The target is a DUF982 domain-containing protein from the Brucella/Ochrobactrum group.

Target sequence: MPFFNEASRIYIPAEVDFLRSCFTNAAVLLEESDHNYSGSELASCILMLYEHGLRERSRLTELAARLAHQRYTIRHDLRAMQTNSDIPEGTNNPVVG

Starting nanobody, numbered sequentially along the chain: QVQLVESGGGLVQTGGSLRLSCAASGRTLSRYAFGWFRQAPGKEREFVSSIIWSIDEAFYANSVKGRFTISRDNAKNTVYLQMNSLKAEDTAVYYCAAQSILSDISNPAESFDYWGQGTQVTVSS

Co-folded model of the target and the binder:
């Protein structure tokens, strides 16, 4: 799991194992539900939530999965808007389809 | 783009309580994390609390844990800061702020792009 290789310089091995476990579990949740995500985004979400104090495996896993999918969706909506550069001002919720 | 307006500041005695409100306007509040910061005279702006709107997950500075509670009301587009057991050290101008969840969600003030005008909280003995 390459996403946490740098974490071994900041966290002890048990913490790295915990973070990798959360990543694996979150990736399974996302893939089984057909929710798109980026692996690097998911790793970032896990680290952010952990650094803010979340230590319960199932809660951290669930919240990280939801946030990572949401970030993925927003980024792809923005790319679609940028590709369609003539989208009018005042469009409330641009549709990416 | 999000616009933020704070209210609820005032004078309160040590040990008292106060509830701050931050009315947020703009599109798609679920794309933001919201925070409360405070600044006392001659000090740097200090992180107090934050909430990621879409997942309803809250974070706190150590100095306020157990005393302050951040929350949000989806129907009113409002973020609240309930402040209990107030101390003199809590005297400050309190600011509501927002950052996109696409940026590195973190506590330092420079990570927040949108700011309210602030509301004064004064705790007296």
């Amino acid at each position: 799991m390459p996403f946490f290789n740098e974490a071994s310089r900041i966290y002890i091995p048990a913490e790295v194992d915990f973070l990798r476990s959360c990543f694996t579990n979150a990736a399974v949740l996302l893939e089984e539900s057909d929710h798109n995500y980026s692996g690097s985004e998911l790793a970032s979400c896990i680290l952010m939530l952990y650094e803010h104090g979340l230590r319960e495996r199932s809660r951290l896993t669930e919240l990280a999965a939801r946030l990572a999918h949401q970030r993925y969706t927003i980024r792809h909506d923005l790319r679609a808007m940028q590709t369609n550069s003539d989208i009018p001002e005042g469009t409330n919720n641009p549709v990416v389809g | 783009q999000v616009q933020l307006v704070e209210s609820g500041g005032g004078l309160v005695q040590t040990g008292g309580s106060l509830r701050l409100s931050c009315a947020a306007s703009g599109r798609t509040l679920s794309r933001y994390a919201f925070g409360w910061f405070r600044q006392a005279p001659g000090k740097e702006r200090e992180f107090v609390s934050s909430i990621i709107w879409s997942i309803d997950e809250a974070f706190y500075a150590n100095s306020v844990k157990g005393r302050f509670t951040i929350s949000r009301d989806n129907a009113k587009n409002t973020v609240y800061l309930q402040m209990n057991s107030l101390k003199a050290e809590d005297t400050a101008v309190y600011y509501c702020a927002a950052q996109s969840i696409l940026s590195d969600i973190s506590n330092p003030a420079e990570s927040f792009d949108y700011w309210g005008q602030g509301t004064q909280v004064t705790v007296s003995s």

All structures and effects on binding here are computed predictions, not measured results.

If the binder is given I101Q, it is predicted to bind the target far worse. In CDR3, I101 rests against the target's Q70 and I74 and makes a backbone hydrogen bond to R71. The variant has no reliable pose, plausibly because a polar amide suits this spot poorly. The starting sequence remains the working design.

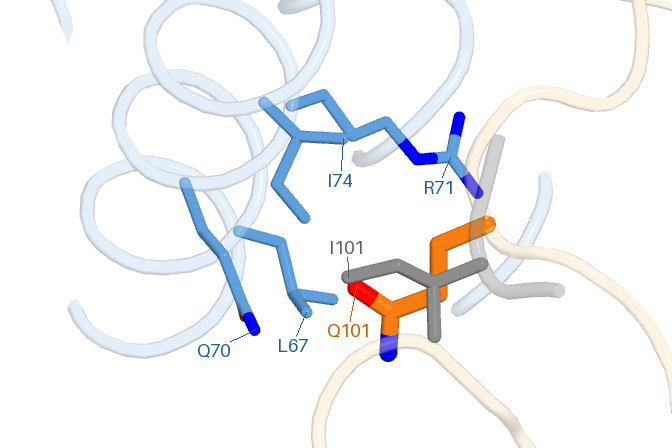
I101Q, with the old side chain in gray, the new one in orange and target residues L67, Q70, R71 and I74 in blue. These views use one predicted model apiece and draw its polar contacts as dashes; only those that persist from model to model count as bonds in the text.

S30G+S103K in the binder is expected to lower affinity. Position 30 in CDR1 keeps its backbone hydrogen bond to the target's Q70, and position 103 in CDR3 still only grazes R71. Elsewhere, the binder's N107 loses its hydrogen bond to the target's H52. That loss may matter, but it cannot be assigned to either mutation.

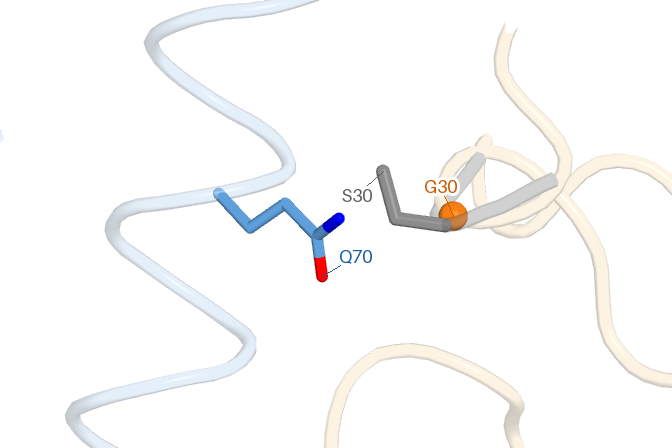
S30G beside the target's Q70.

The I101D variant, modelled with the target, is seemingly a much weaker binder. It cannot be placed with confidence. Aspartate probably puts a charge, costly to strip of water, where isoleucine supplies hydrocarbon against the target's Q70 and I74.

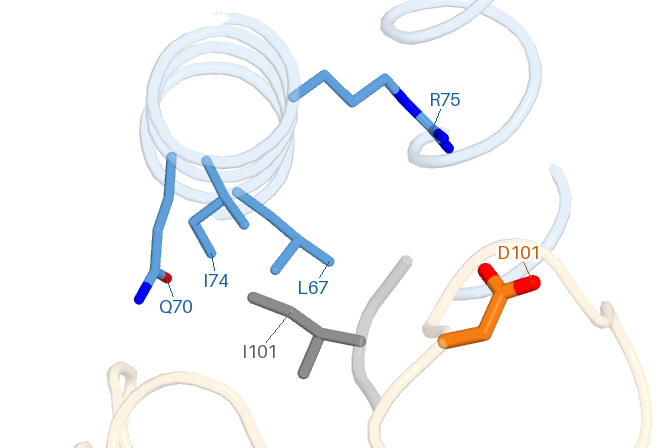
I101D laid onto the working design's pose, with target residues L67, Q70, I74 and R75.

R31G+F59Y appears detrimental to predicted binding. R31 in CDR1 lies against the target's I74, and F59 in CDR2 against L49 and H52. One mutation removes a side chain and the other adds a hydroxyl to a contacting ring. No dependable pose emerges, and their effects cannot be separated.

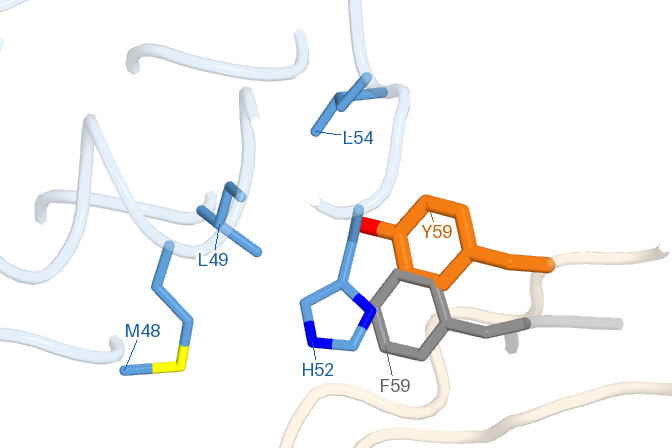
F59Y among target residues M48, L49, H52 and L54.

Set against the working design, S106N roughly matches it in predicted binding and is not kept. Neither serine nor asparagine at this CDR3 position touches the target consistently, which probably explains the tolerance.

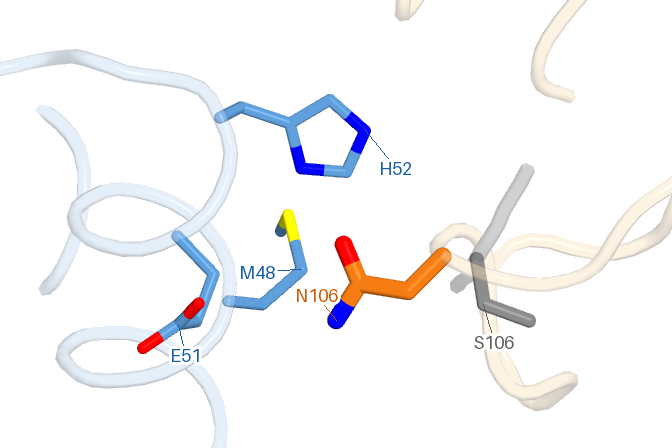
S106N with target residues M48, E51 and H52.

In the next round, I105T is predicted to weaken binding. I105 in CDR3 leans on the target's M48, whereas the smaller, more polar threonine finds no lasting contact. The bond from the binder's N107 to the target's H52 also disappears, so the hydrophobic contact may help position this stretch of loop.

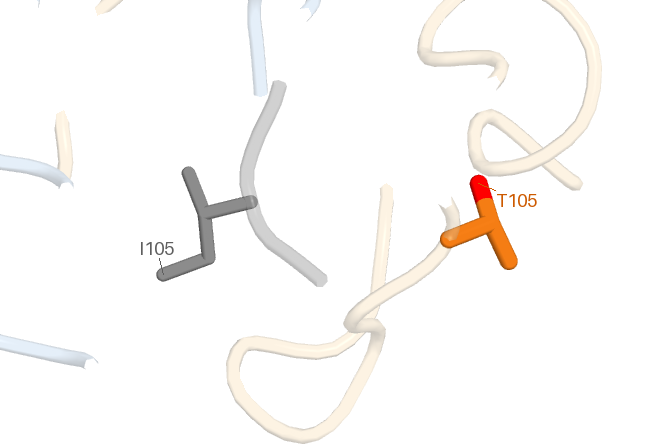
I105T, with the earlier binder laid onto the new pose.

Given I52M+N107S, the binder is predicted to bind far worse. I52 in CDR2 sits against the target's M48 and L67, while N107 in CDR3 bonds to H52. The variant has no trustworthy pose. The longer methionine may fit badly, or serine may be too short to reach the histidine, but neither is tested alone.

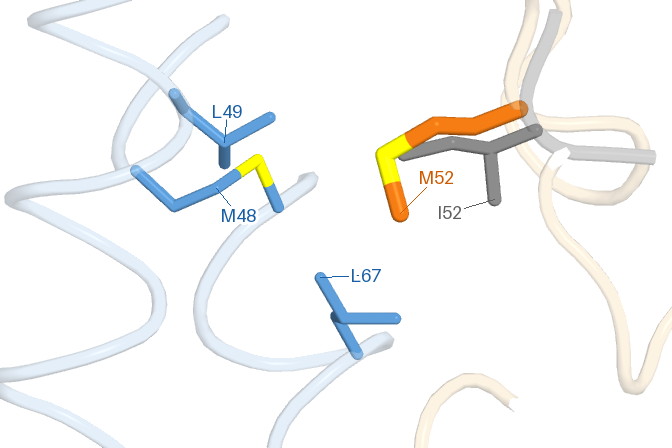
I52M near target residues M48, L49 and L67.

I101L is expected to lower affinity sharply. Leucine matches isoleucine in size and hydrophobic character, yet the well-defined fit against the target's Q70, R71 and I74 gives way to an uncertain pose. Together with the glutamine and aspartate results, this suggests that the site depends on isoleucine's shape, branched close to the backbone.

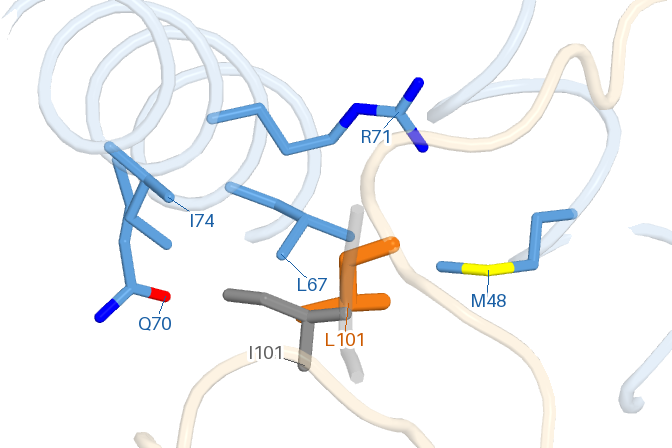
I101L among target residues M48, L67, Q70, R71 and I74.

Modelled in the complex, the R31D variant is seemingly a much stronger binder, and it becomes the working design. Aspartate retains arginine's contact with the target's I74 and adds a hydrogen bond to Q70. The binder's L102 also gains a backbone hydrogen bond to the target's R71. A short carboxylate is a good acceptor for a glutamine amide, and its charge may suit a target helix that carries R71 and R75.

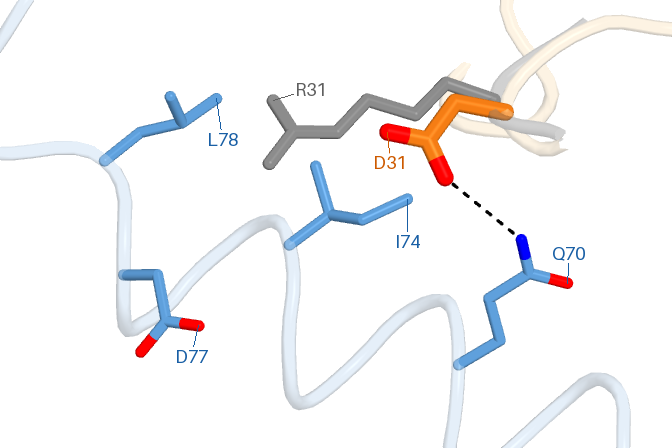
R31D with target residues Q70, I74, D77 and L78.

I52T+I101V appears highly detrimental to predicted binding. In the working design, I52 meets the target's M48 and L67, and I101 meets Q70, R71 and I74. Both replacements keep the branch near the backbone but are smaller, and threonine adds polarity. Lost hydrophobic packing is a plausible cause, though the pose is unreliable and either mutation could be responsible.

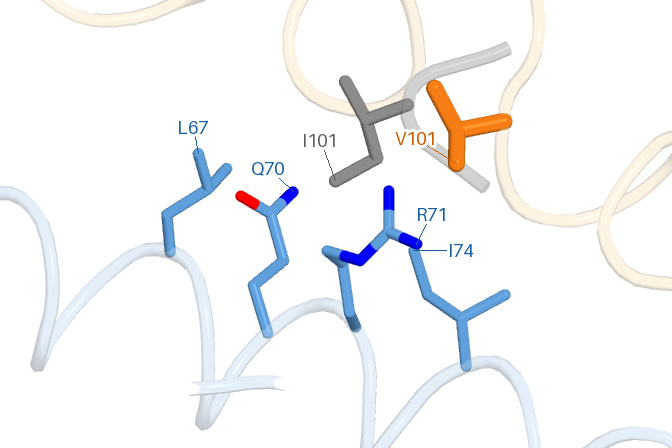
I101V laid onto the working design's pose, with target residues L67, Q70, R71 and I74.

Compared with the working design, S103R comes out about level in computed binding and is not adopted. Serine's backbone hydrogen bond to the target's R71 becomes a glancing contact, which suggests that this bond contributes little.

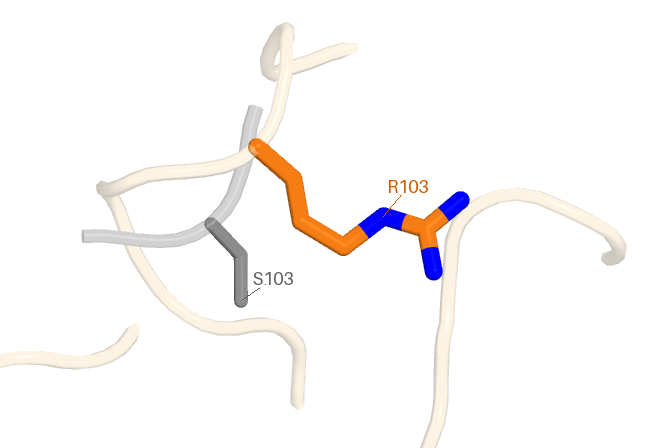
S103R, with no target residue close enough to draw.

In the calculations, D31V is predicted to weaken binding greatly. Valine's side chain cannot reproduce aspartate's hydrogen bond to the target's Q70, and the variant settles into no clear pose. Offering hydrocarbon to the target's nearby I74 is apparently no substitute.

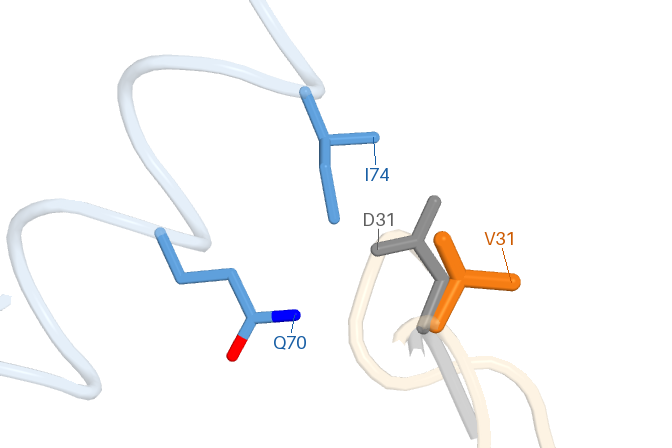
D31V laid onto the working design's pose, beside the target's Q70 and I74.

If the binder receives E57Q+A109P, it is predicted to bind better, and both mutations join R31D in the working design. Position 57 in CDR2 stays against the target's L54 and L63, while its salt bridge to R59 becomes a hydrogen bond. Position 109 in CDR3 has no stable target contact before or after. The binder also gives up two contacts with the target's R71: packing from I101 and the backbone bond from L102. The contacts therefore do not readily explain the gain. A neutral amide may sit more easily beside leucines, or proline may stiffen CDR3, but this round isolates neither.

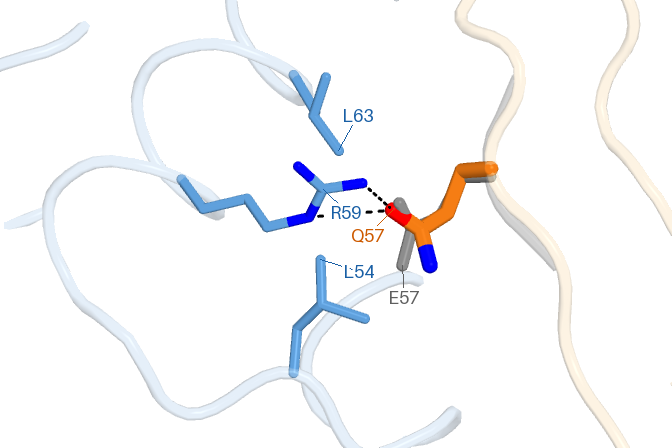
E57Q with target residues L54, R59 and L63.

F112Y is expected to leave affinity essentially intact and is not carried forward. Neither ring at this CDR3 position engages the target steadily, so the added hydroxyl presumably has nothing there to bond with.

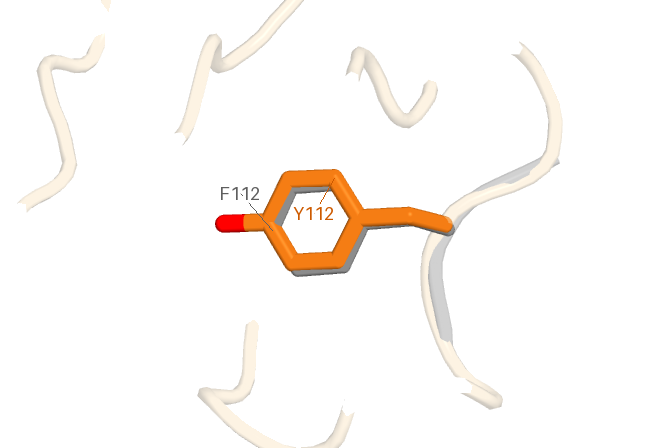
F112Y, with no target residue within drawing range.

The modelled S103R+P108R variant is seemingly no different as a binder, so the working design stands. Position 108 in CDR3 has no persistent target contact either way. Position 103 goes from brushing the target's R71 to making a backbone hydrogen bond with it. That bond has now been lost in one round and gained in another with little predicted consequence.

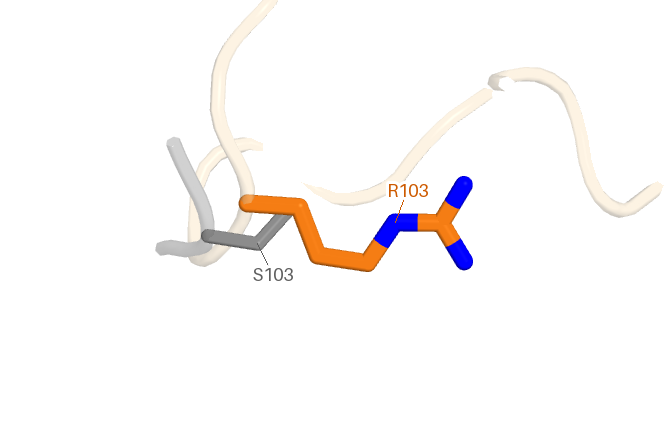
S103R in the S103R+P108R variant, with no target residue near enough to show.

D31G appears detrimental to modelled binding. Glycine only skims the target's Q70 and I74, giving up aspartate's hydrogen bond and packing. The binder's S30 gains a hydrogen bond to the target's Q70, and its I101 regains packing against R71, but these apparently do not compensate.

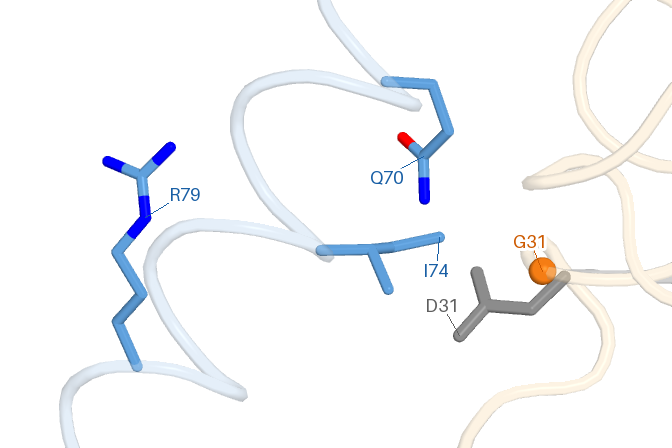
D31G with target residues Q70, I74 and R79.

Against the working design, D31S+I101L falls far short in predicted binding. S31 scarcely reaches the target's Q70 and I74. L101 keeps its contacts with the target's L67 and I74 and its backbone bond to R71, but leaves Q70. The pose shifts, and the binder loses both the Q57 bond to the target's R59 and the L102 packing against R71. This agrees with earlier losses at both positions, though each mutation's share is unknown.

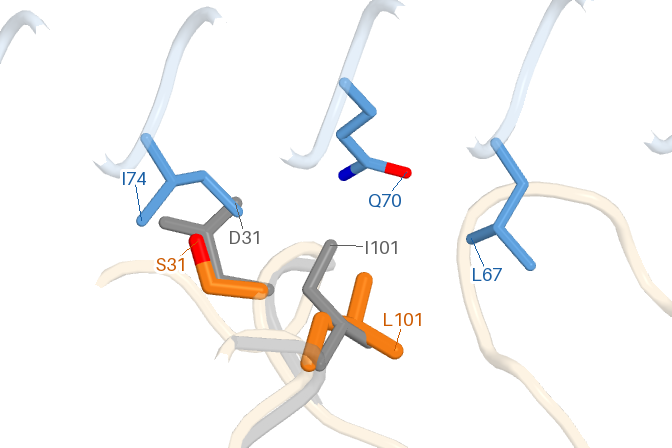
D31S+I101L, with the earlier binder laid onto the new pose, beside target residues L67, Q70 and I74.

The best design overall carries R31D+E57Q+A109P. It is predicted to bind far better than the starting nanobody, and its interface is modelled with confidence.

Final sequence: QVQLVESGGGLVQTGGSLRLSCAASGRTLSDYAFGWFRQAPGKEREFVSSIIWSIDQAFYANSVKGRFTISRDNAKNTVYLQMNSLKAEDTAVYYCAAQSILSDISNPPESFDYWGQGTQVTVSS

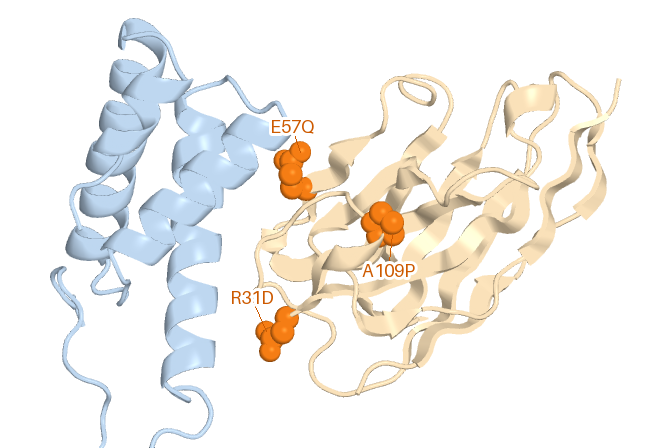
The final complex, with the target in pale blue, the binder in pale orange and the side chains changed from the start as orange spheres.

The predictions favor a binder that engages the target helix running through L67, Q70, R71, I74 and R75 with closely fitted hydrophobic residues and a few hydrogen bonds. The clearest preferences are isoleucine at binder position 101, against the target's L67, Q70 and I74, and aspartate at 31, bonding to Q70. The binder's I105 is also favored over threonine against the target's M48. Glutamine at binder position 57 and proline at 109 are supported only as a pair.

The binder's I52, against the target's M48 and L67, and its F59 and N107, both at H52, look worth keeping, although they change only alongside other mutations. Its S54, I55 and L102 also contact the target but are untested.

The predictions argue against replacing the binder's I101, even with leucine, against arginine, valine or glycine at 31, and against making hydrophobic contacts smaller and more polar. S103R, with or without P108R, as well as S106N and F112Y, appear tolerated but bring no expected gain in affinity.